# Designing a nanobody against a DUF3168 domain-containing protein

Target, a DUF3168 domain-containing protein from Oscillospiraceae: MKEPKDVRAILTATGLPVAYRMWEEGKSPDPPFCVYYAGQANNMAADGVVYFSAQRYTIELYTDAKEPETEALVERALTAAGIYWTKDETYIESEHMHEIIYEIEV

Starting nanobody, numbered sequentially rather than by an antibody scheme: QVQLQESGGGLVQPGGSLRLSCAASGTIIELANIGWYRQAPGKERELVASIRPTGLKSYAESVEGRFTISRDNVKNTLYLQMNSLKPEDTAMYYCRDRSDFSWGQGTQVTVSS

In silico complex, binder last:
């Protein structure tokens, strides 16, 4: 049904700056920006053959104020791609930044 | 293989304190992006505190000012100091490396008069 998932392409389409795992030291943009990274794949195997694999990603959105419209850019892009997401939010006091964390499975 | 073991939960009165511990093997806490999550009955799990390898700490709004995440790199152990506990803090608490999507058994915190 849906196209093969390219998490970077989905995030890049939002217009936000995006990096895999981390920005190079001294090169991170001002908020808002995203970082994403893959986790371990879920596997089920029998007779040494993998029957299925689901790839999990974490997406971290950083903002310098509470910005529901910026969060919505990411959420709409994920939803349009047919991706179920869950959401957490924490605050980094020393950096004065909100961190919004999405966990997805593609 | 990463293994994380939570402990330190218990029954406490409102306003009380607890310190949770998370002993790690198969990973180096100092190098991990690791945090504490909780799940109250009938609710989704939520991230409550995290600490990065850089030492940057972050907290959910609901616990900010009351909970403190810390680590002991010699003992390879993560801590959550919970002060001014409220009934709303009642939950199963878990520690998890953010890049590892598996969950342990957790430790139960119950705040009740």

All structures and binding outcomes here are computed predictions, not measurements.

Mutant 1. The binder receives Asn33Leu + Arg98Leu. In CDR1, Asn33 grazes target Tyr37 and Glu60; in CDR3, Arg98 forms salt bridges with target Glu60 and Glu99 and rests against Ile101. The mutant is predicted to lose affinity. Leu33 packs more closely, while Leu98 keeps the Ile101 contact and gains backbone hydrogen bonds to target Arg56 and Thr58. However, both salt bridges vanish, binder Phe101 loses some packing, and binder Arg96 nears the like-charged target Arg56. These costs probably outweigh the gains, and the starting design remains the baseline.

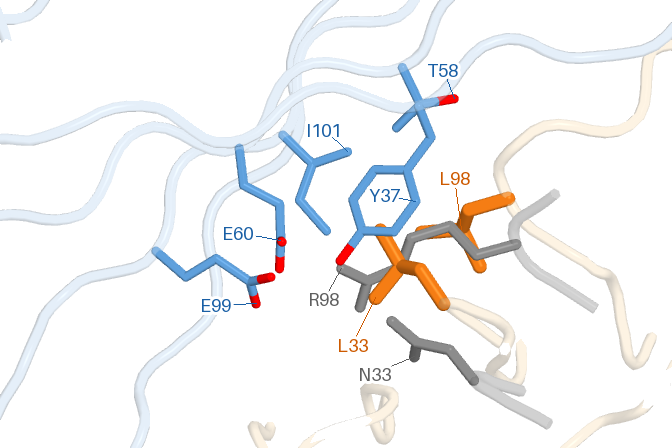
Arg98Leu + Asn33Leu near target Tyr37, Glu60, Glu99 and Ile101, with old side chains gray, new ones orange and target residues blue. Dashes in these pictures mark polar contacts in a single prediction; only those that persist from model to model count as bonds in the text.

Mutant 2. Next comes Tyr59Ile + Phe101Val. Binder Tyr59, in CDR2, hydrogen-bonds backbone to backbone with target Tyr91, and Phe101, in CDR3, lies against target Gly39, Arg56 and Glu103. Predicted affinity falls far below the baseline's, with no reliable pose. Valine may be too small to cover the surface beneath the ring, though the two replacements cannot be separated.

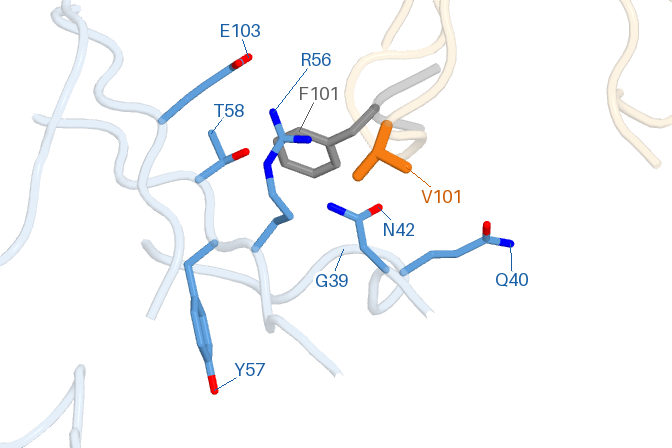
Phe101Val, overlaid on the baseline pose, near target Gly39, Arg56 and Glu103.

Mutant 3. In Ser58Asn + Ser99Gly, the binder's Ser58 (CDR2) starts out hydrogen-bonded to target Thr90 and touching Ile92, while Ser99 (CDR3) sits against target Tyr37. The modelled effect on binding is strongly detrimental, and placement becomes uncertain. Asparagine may crowd the target strand, and glycine may loosen CDR3.

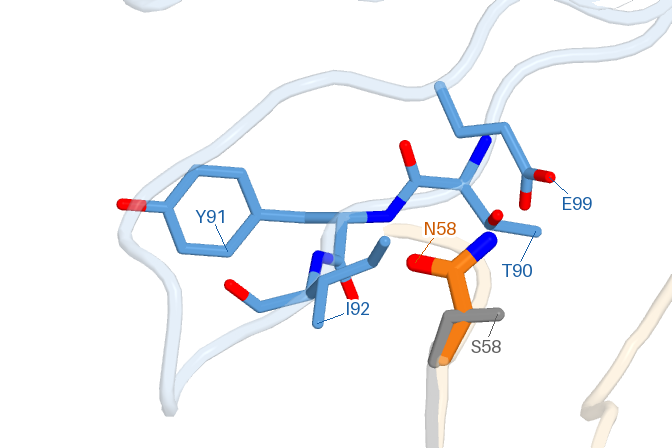
Ser58Asn, overlaid on the baseline pose, beside target Thr90, Tyr91 and Ile92.

Mutant 4. Tyr59Phe + Arg96Ser alters the binder residue paired with target Tyr91 and the CDR3 arginine that bridges to target Glu103. This variant is expected to lose much of its affinity and has no dependable pose. Phenylalanine can make the same backbone bond as tyrosine, so the missing charge at 96 is the likelier cause.

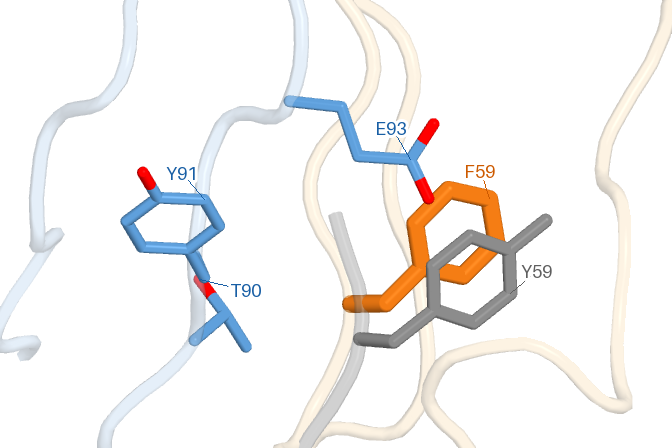
Tyr59Phe near target Thr90, Tyr91 and Glu93.

Mutant 5. Arg52Phe + Arg96Tyr + Phe101Tyr changes three binder contacts. Arg52, in CDR2, engages target Tyr62 and Glu99, Arg96 pairs with Glu103, and Phe101 covers the patch around Gly39. Computed affinity trails the baseline's by a wide margin, without a convincing complex. Removing two positive charges that face glutamates plausibly explains this.

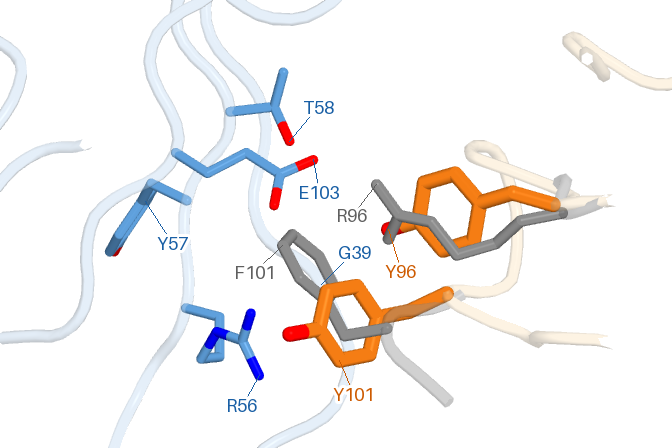
Phe101Tyr + Arg96Tyr, overlaid on the baseline pose, near target Gly39, Arg56 and Glu103.

Mutant 6. Leu56Phe + Arg98Tyr replaces the binder's CDR2 leucine, which touches target Glu95, and the arginine bridging target Glu60 and Glu99. The predicted effect is severely unfavorable, leaving no trustworthy pose. Like leucine in mutant 1, tyrosine cannot balance those carboxylates, and the bulkier Phe56 may add to the cost.

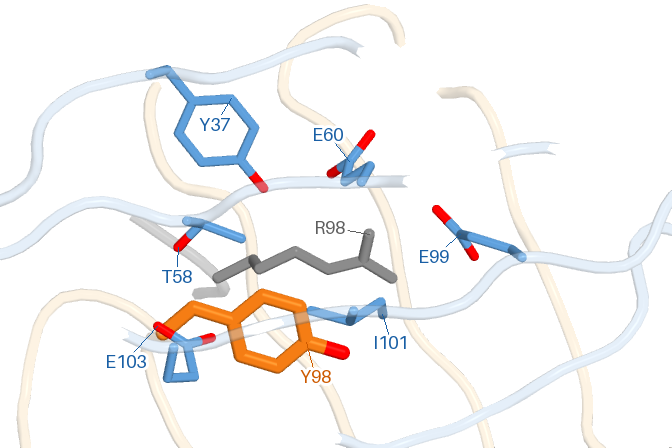
Arg98Tyr among target Tyr37, Glu60, Glu99 and Ile101.

Mutant 7. Arg52Leu + Ser99Ala + Phe101Gly acts on the binder's contacts with target Tyr62 and Glu99, with Tyr37, and with the Gly39 patch, respectively. The mutant loses affinity sharply in the model and cannot be placed with confidence. Losing a salt bridge or an entire ring could each account for that.

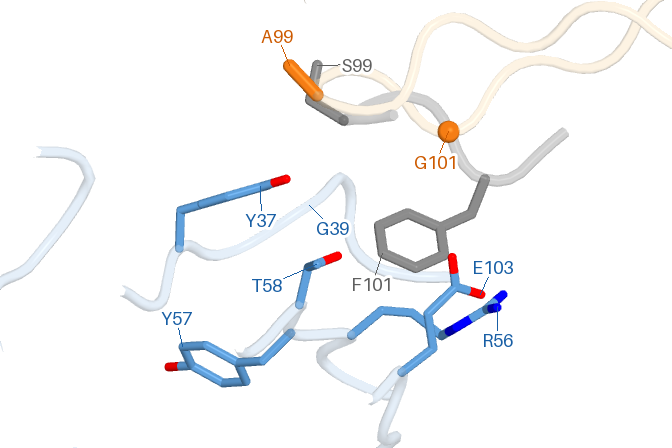
Phe101Gly + Ser99Ala, overlaid on the baseline pose, near target Tyr37, Gly39 and Arg56.

Mutant 8. Arg52Ser + Phe101Leu again changes the binder arginine reaching target Tyr62 and Glu99 and the ring over Gly39. Expected affinity lies far below the baseline's, and the pose is unresolved. Serine is polar but short and uncharged, so it probably cannot stand in for arginine; leucine's share is unclear.

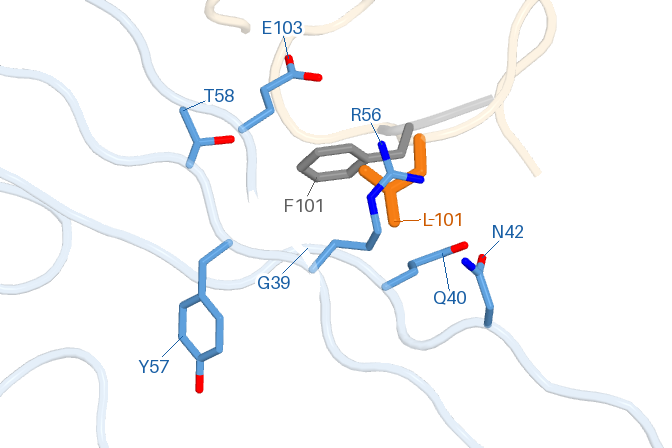
Phe101Leu, overlaid on the baseline pose, near target Gly39, Arg56 and Glu103.

Mutant 9. Arg96Lys + Phe101Tyr makes conservative replacements at two binder residues that both contact target Glu103. The computed effect on binding is very damaging, with no credible pose. Lysine keeps the charge but may lack the reach and hydrogen-bonding geometry of arginine, although this pair alone cannot assign the cause.

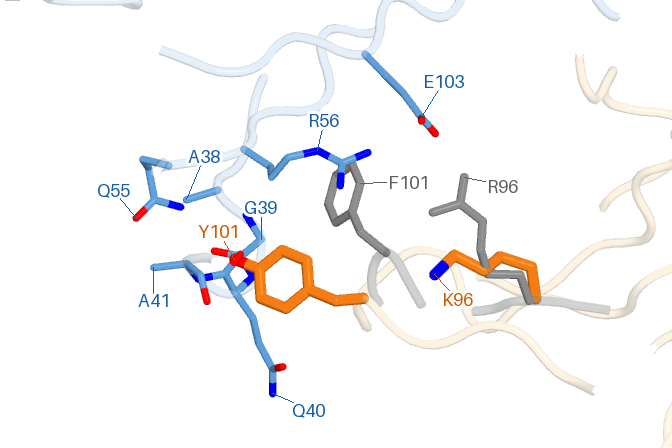
Phe101Tyr + Arg96Lys, overlaid on the baseline pose, near target Gly39, Arg56 and Glu103.

Mutant 10. Tyr59Lys + Ser99Glu + Phe101Tyr involves the binder residues touching target Tyr91, Tyr37 and the Gly39 patch. The mutant is predicted to gain affinity and becomes the baseline. Lys59 keeps the backbone bond. Binder Glu99 stays against Tyr37 and adds a salt bridge to target Arg21, while Tyr101 retains the ring's packing and hydrogen-bonds to target Thr58. Either new polar contact could drive the gain. That tyrosine fits here also points toward Arg96Lys as the problem in mutant 9.

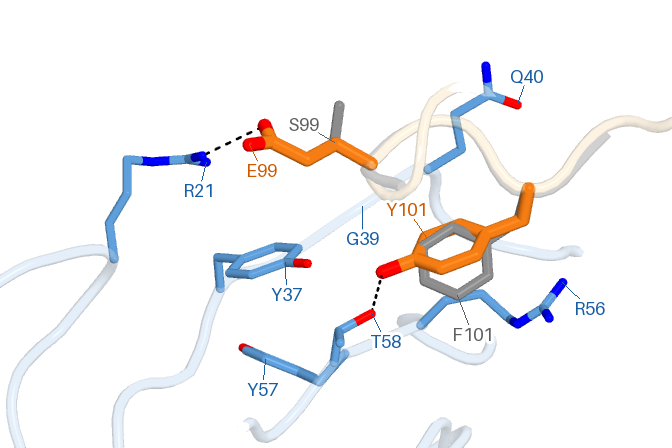
Phe101Tyr + Ser99Glu near target Arg21, Tyr37, Gly39 and Thr58.

Mutant 11. The new baseline receives Arg52Tyr + Leu56Arg. Binder Arg52 now bridges both target Glu60 and Glu99 and bonds to Tyr62, while Leu56 lies against Ile92 and Glu95. Modelled affinity drops far beneath the baseline's, and no pose is reliable. An arginine at 56 apparently cannot make up for one removed from 52, despite the nearby target Glu95.

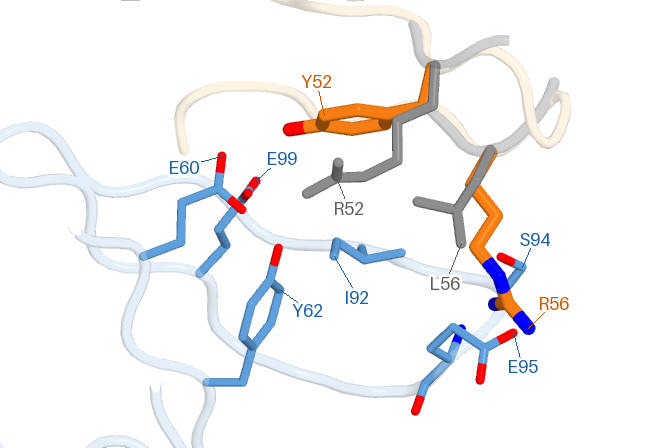
Arg52Tyr + Leu56Arg, overlaid on the baseline pose, near target Glu60, Tyr62, Glu95 and Glu99.

Mutant 12. Leu56Tyr + Lys57Met changes neighbors in the binder's CDR2: Leu56 touches target Ile92 and Glu95, and Lys57 only brushes Tyr91, Ile92 and Glu93. The predicted effect is heavily detrimental, with the binder's position left uncertain. Since Lys57 makes so little contact, a poorly accommodated ring at 56 is the more plausible explanation.

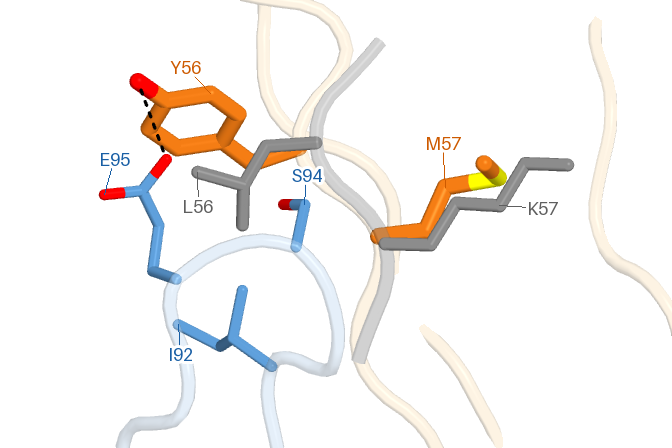
Leu56Tyr + Lys57Met beside target Ile92, Ser94 and Glu95.

Mutant 13. Ser58Val + Glu99His replaces the binder serine bonded to target Thr90 and the binder glutamate contacting target Arg21 and Tyr37. This variant is computed to lose a great deal of affinity and lacks a settled pose. Histidine offers Arg21 no negative charge, and branched valine may be too bulky at 58.

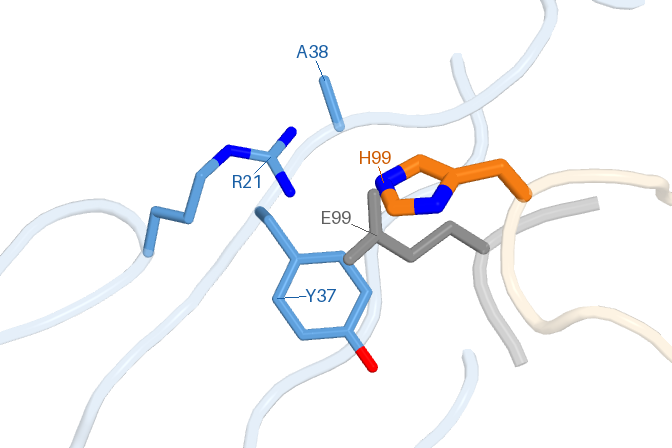
Glu99His, overlaid on the baseline pose, near target Arg21, Tyr37 and Ala38.

Mutant 14. Ser58Tyr + Lys59Ser + Arg96Lys affects the binder's bonds to target Thr90, Tyr91 and Glu103, in that order. Its predicted affinity trails the baseline's badly, with no convincing placement. Lys96 already appeared in one large loss, and a tyrosine at 58 could obstruct the adjacent backbone pairing.

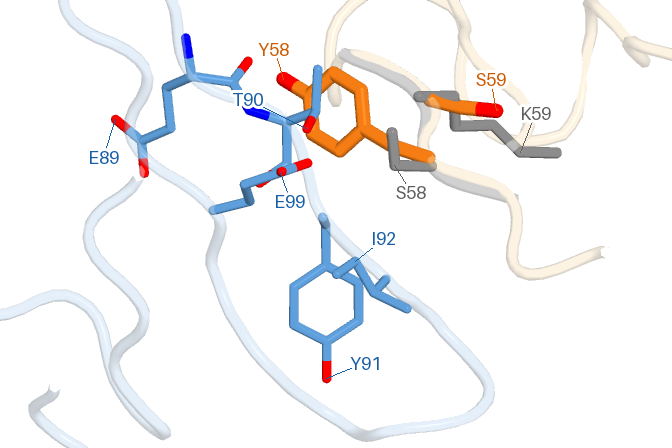
Ser58Tyr + Lys59Ser, overlaid on the baseline pose, along target Thr90, Tyr91 and Ile92.

Mutant 15. In Lys57Ile + Ser58Gly, the binder's outgoing lysine skims target Tyr91 through Glu93, and its serine bonds to Thr90 and touches Ile92. The modelled effect on binding is favorable, so both replacements join the baseline. Each new residue makes only light contact and the Thr90 hydrogen bond disappears, so the contacts do not explain the gain. That bond is evidently dispensable here, suggesting that small size matters more at 58.

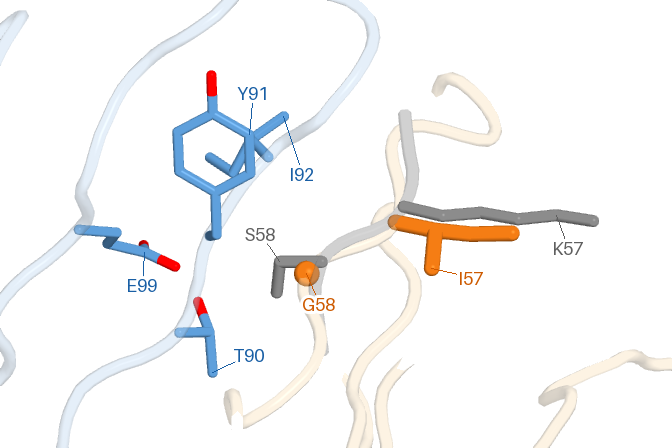
Ser58Gly + Lys57Ile along target Thr90, Tyr91 and Ile92.

Mutant 16. Leu56Ile + Tyr101Leu changes the binder leucine against target Glu95 and the tyrosine that covers Gly39, Arg56 and Glu103 and bonds to Thr58. The mutant is expected to lose affinity, and the baseline stands. Ile56 preserves the Glu95 contact. Leu101 packs against target Gly39, Gln40, Ala41 and Arg56 but gives up Glu103 and the Thr58 bond, which probably accounts for the decline.

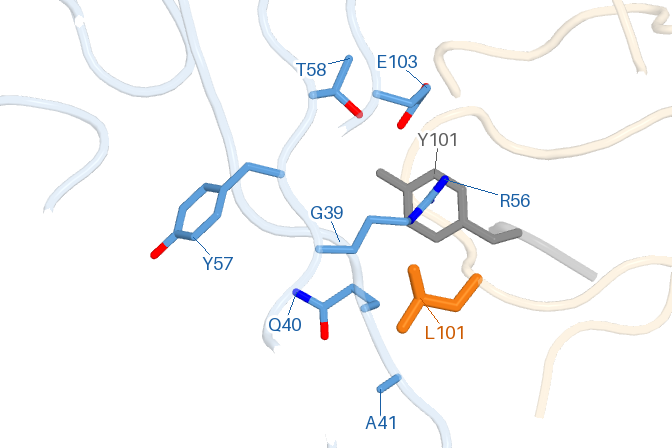
Tyr101Leu near target Gly39, Gln40, Arg56, Thr58 and Glu103.

The best design overall is mutant 15, carrying Lys57Ile + Ser58Gly + Tyr59Lys + Ser99Glu + Phe101Tyr. It has a confidently modelled interface and is predicted to bind far better than the starting nanobody.

Final sequence: QVQLQESGGGLVQPGGSLRLSCAASGTIIELANIGWYRQAPGKERELVASIRPTGLIGKAESVEGRFTISRDNVKNTLYLQMNSLKPEDTAMYYCRDREDYSWGQGTQVTVSS

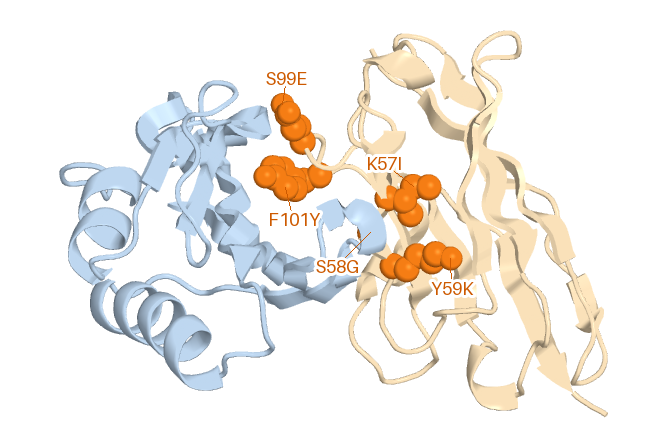
The final complex, with the target pale blue, the binder pale orange and side chains that differ from the start as orange spheres.

For this target, the predictions favor complementary charges: binder arginines at 52 and 98 facing target Glu60 and Glu99, another at 96 facing Glu103, and a glutamate at binder 99 facing target Arg21. Binder position 101 does best with an aromatic ring over target Gly39 and Arg56, with tyrosine also reaching Thr58.

Elsewhere, the favored binder keeps Leu56 against target Glu95, a very small residue at 58, and the backbone bond from 59 to target Tyr91, which tyrosine or lysine can supply. Isoleucine is accepted at 57. Framework Leu47, never varied, contacts target Asp88 and Thr90.

The predictions argue against replacing any of the three arginines (even with lysine at 96), placing rings at 56, enlarging 58 or shrinking 101. Because every mutant combines replacements, these preferences for individual positions remain inferences.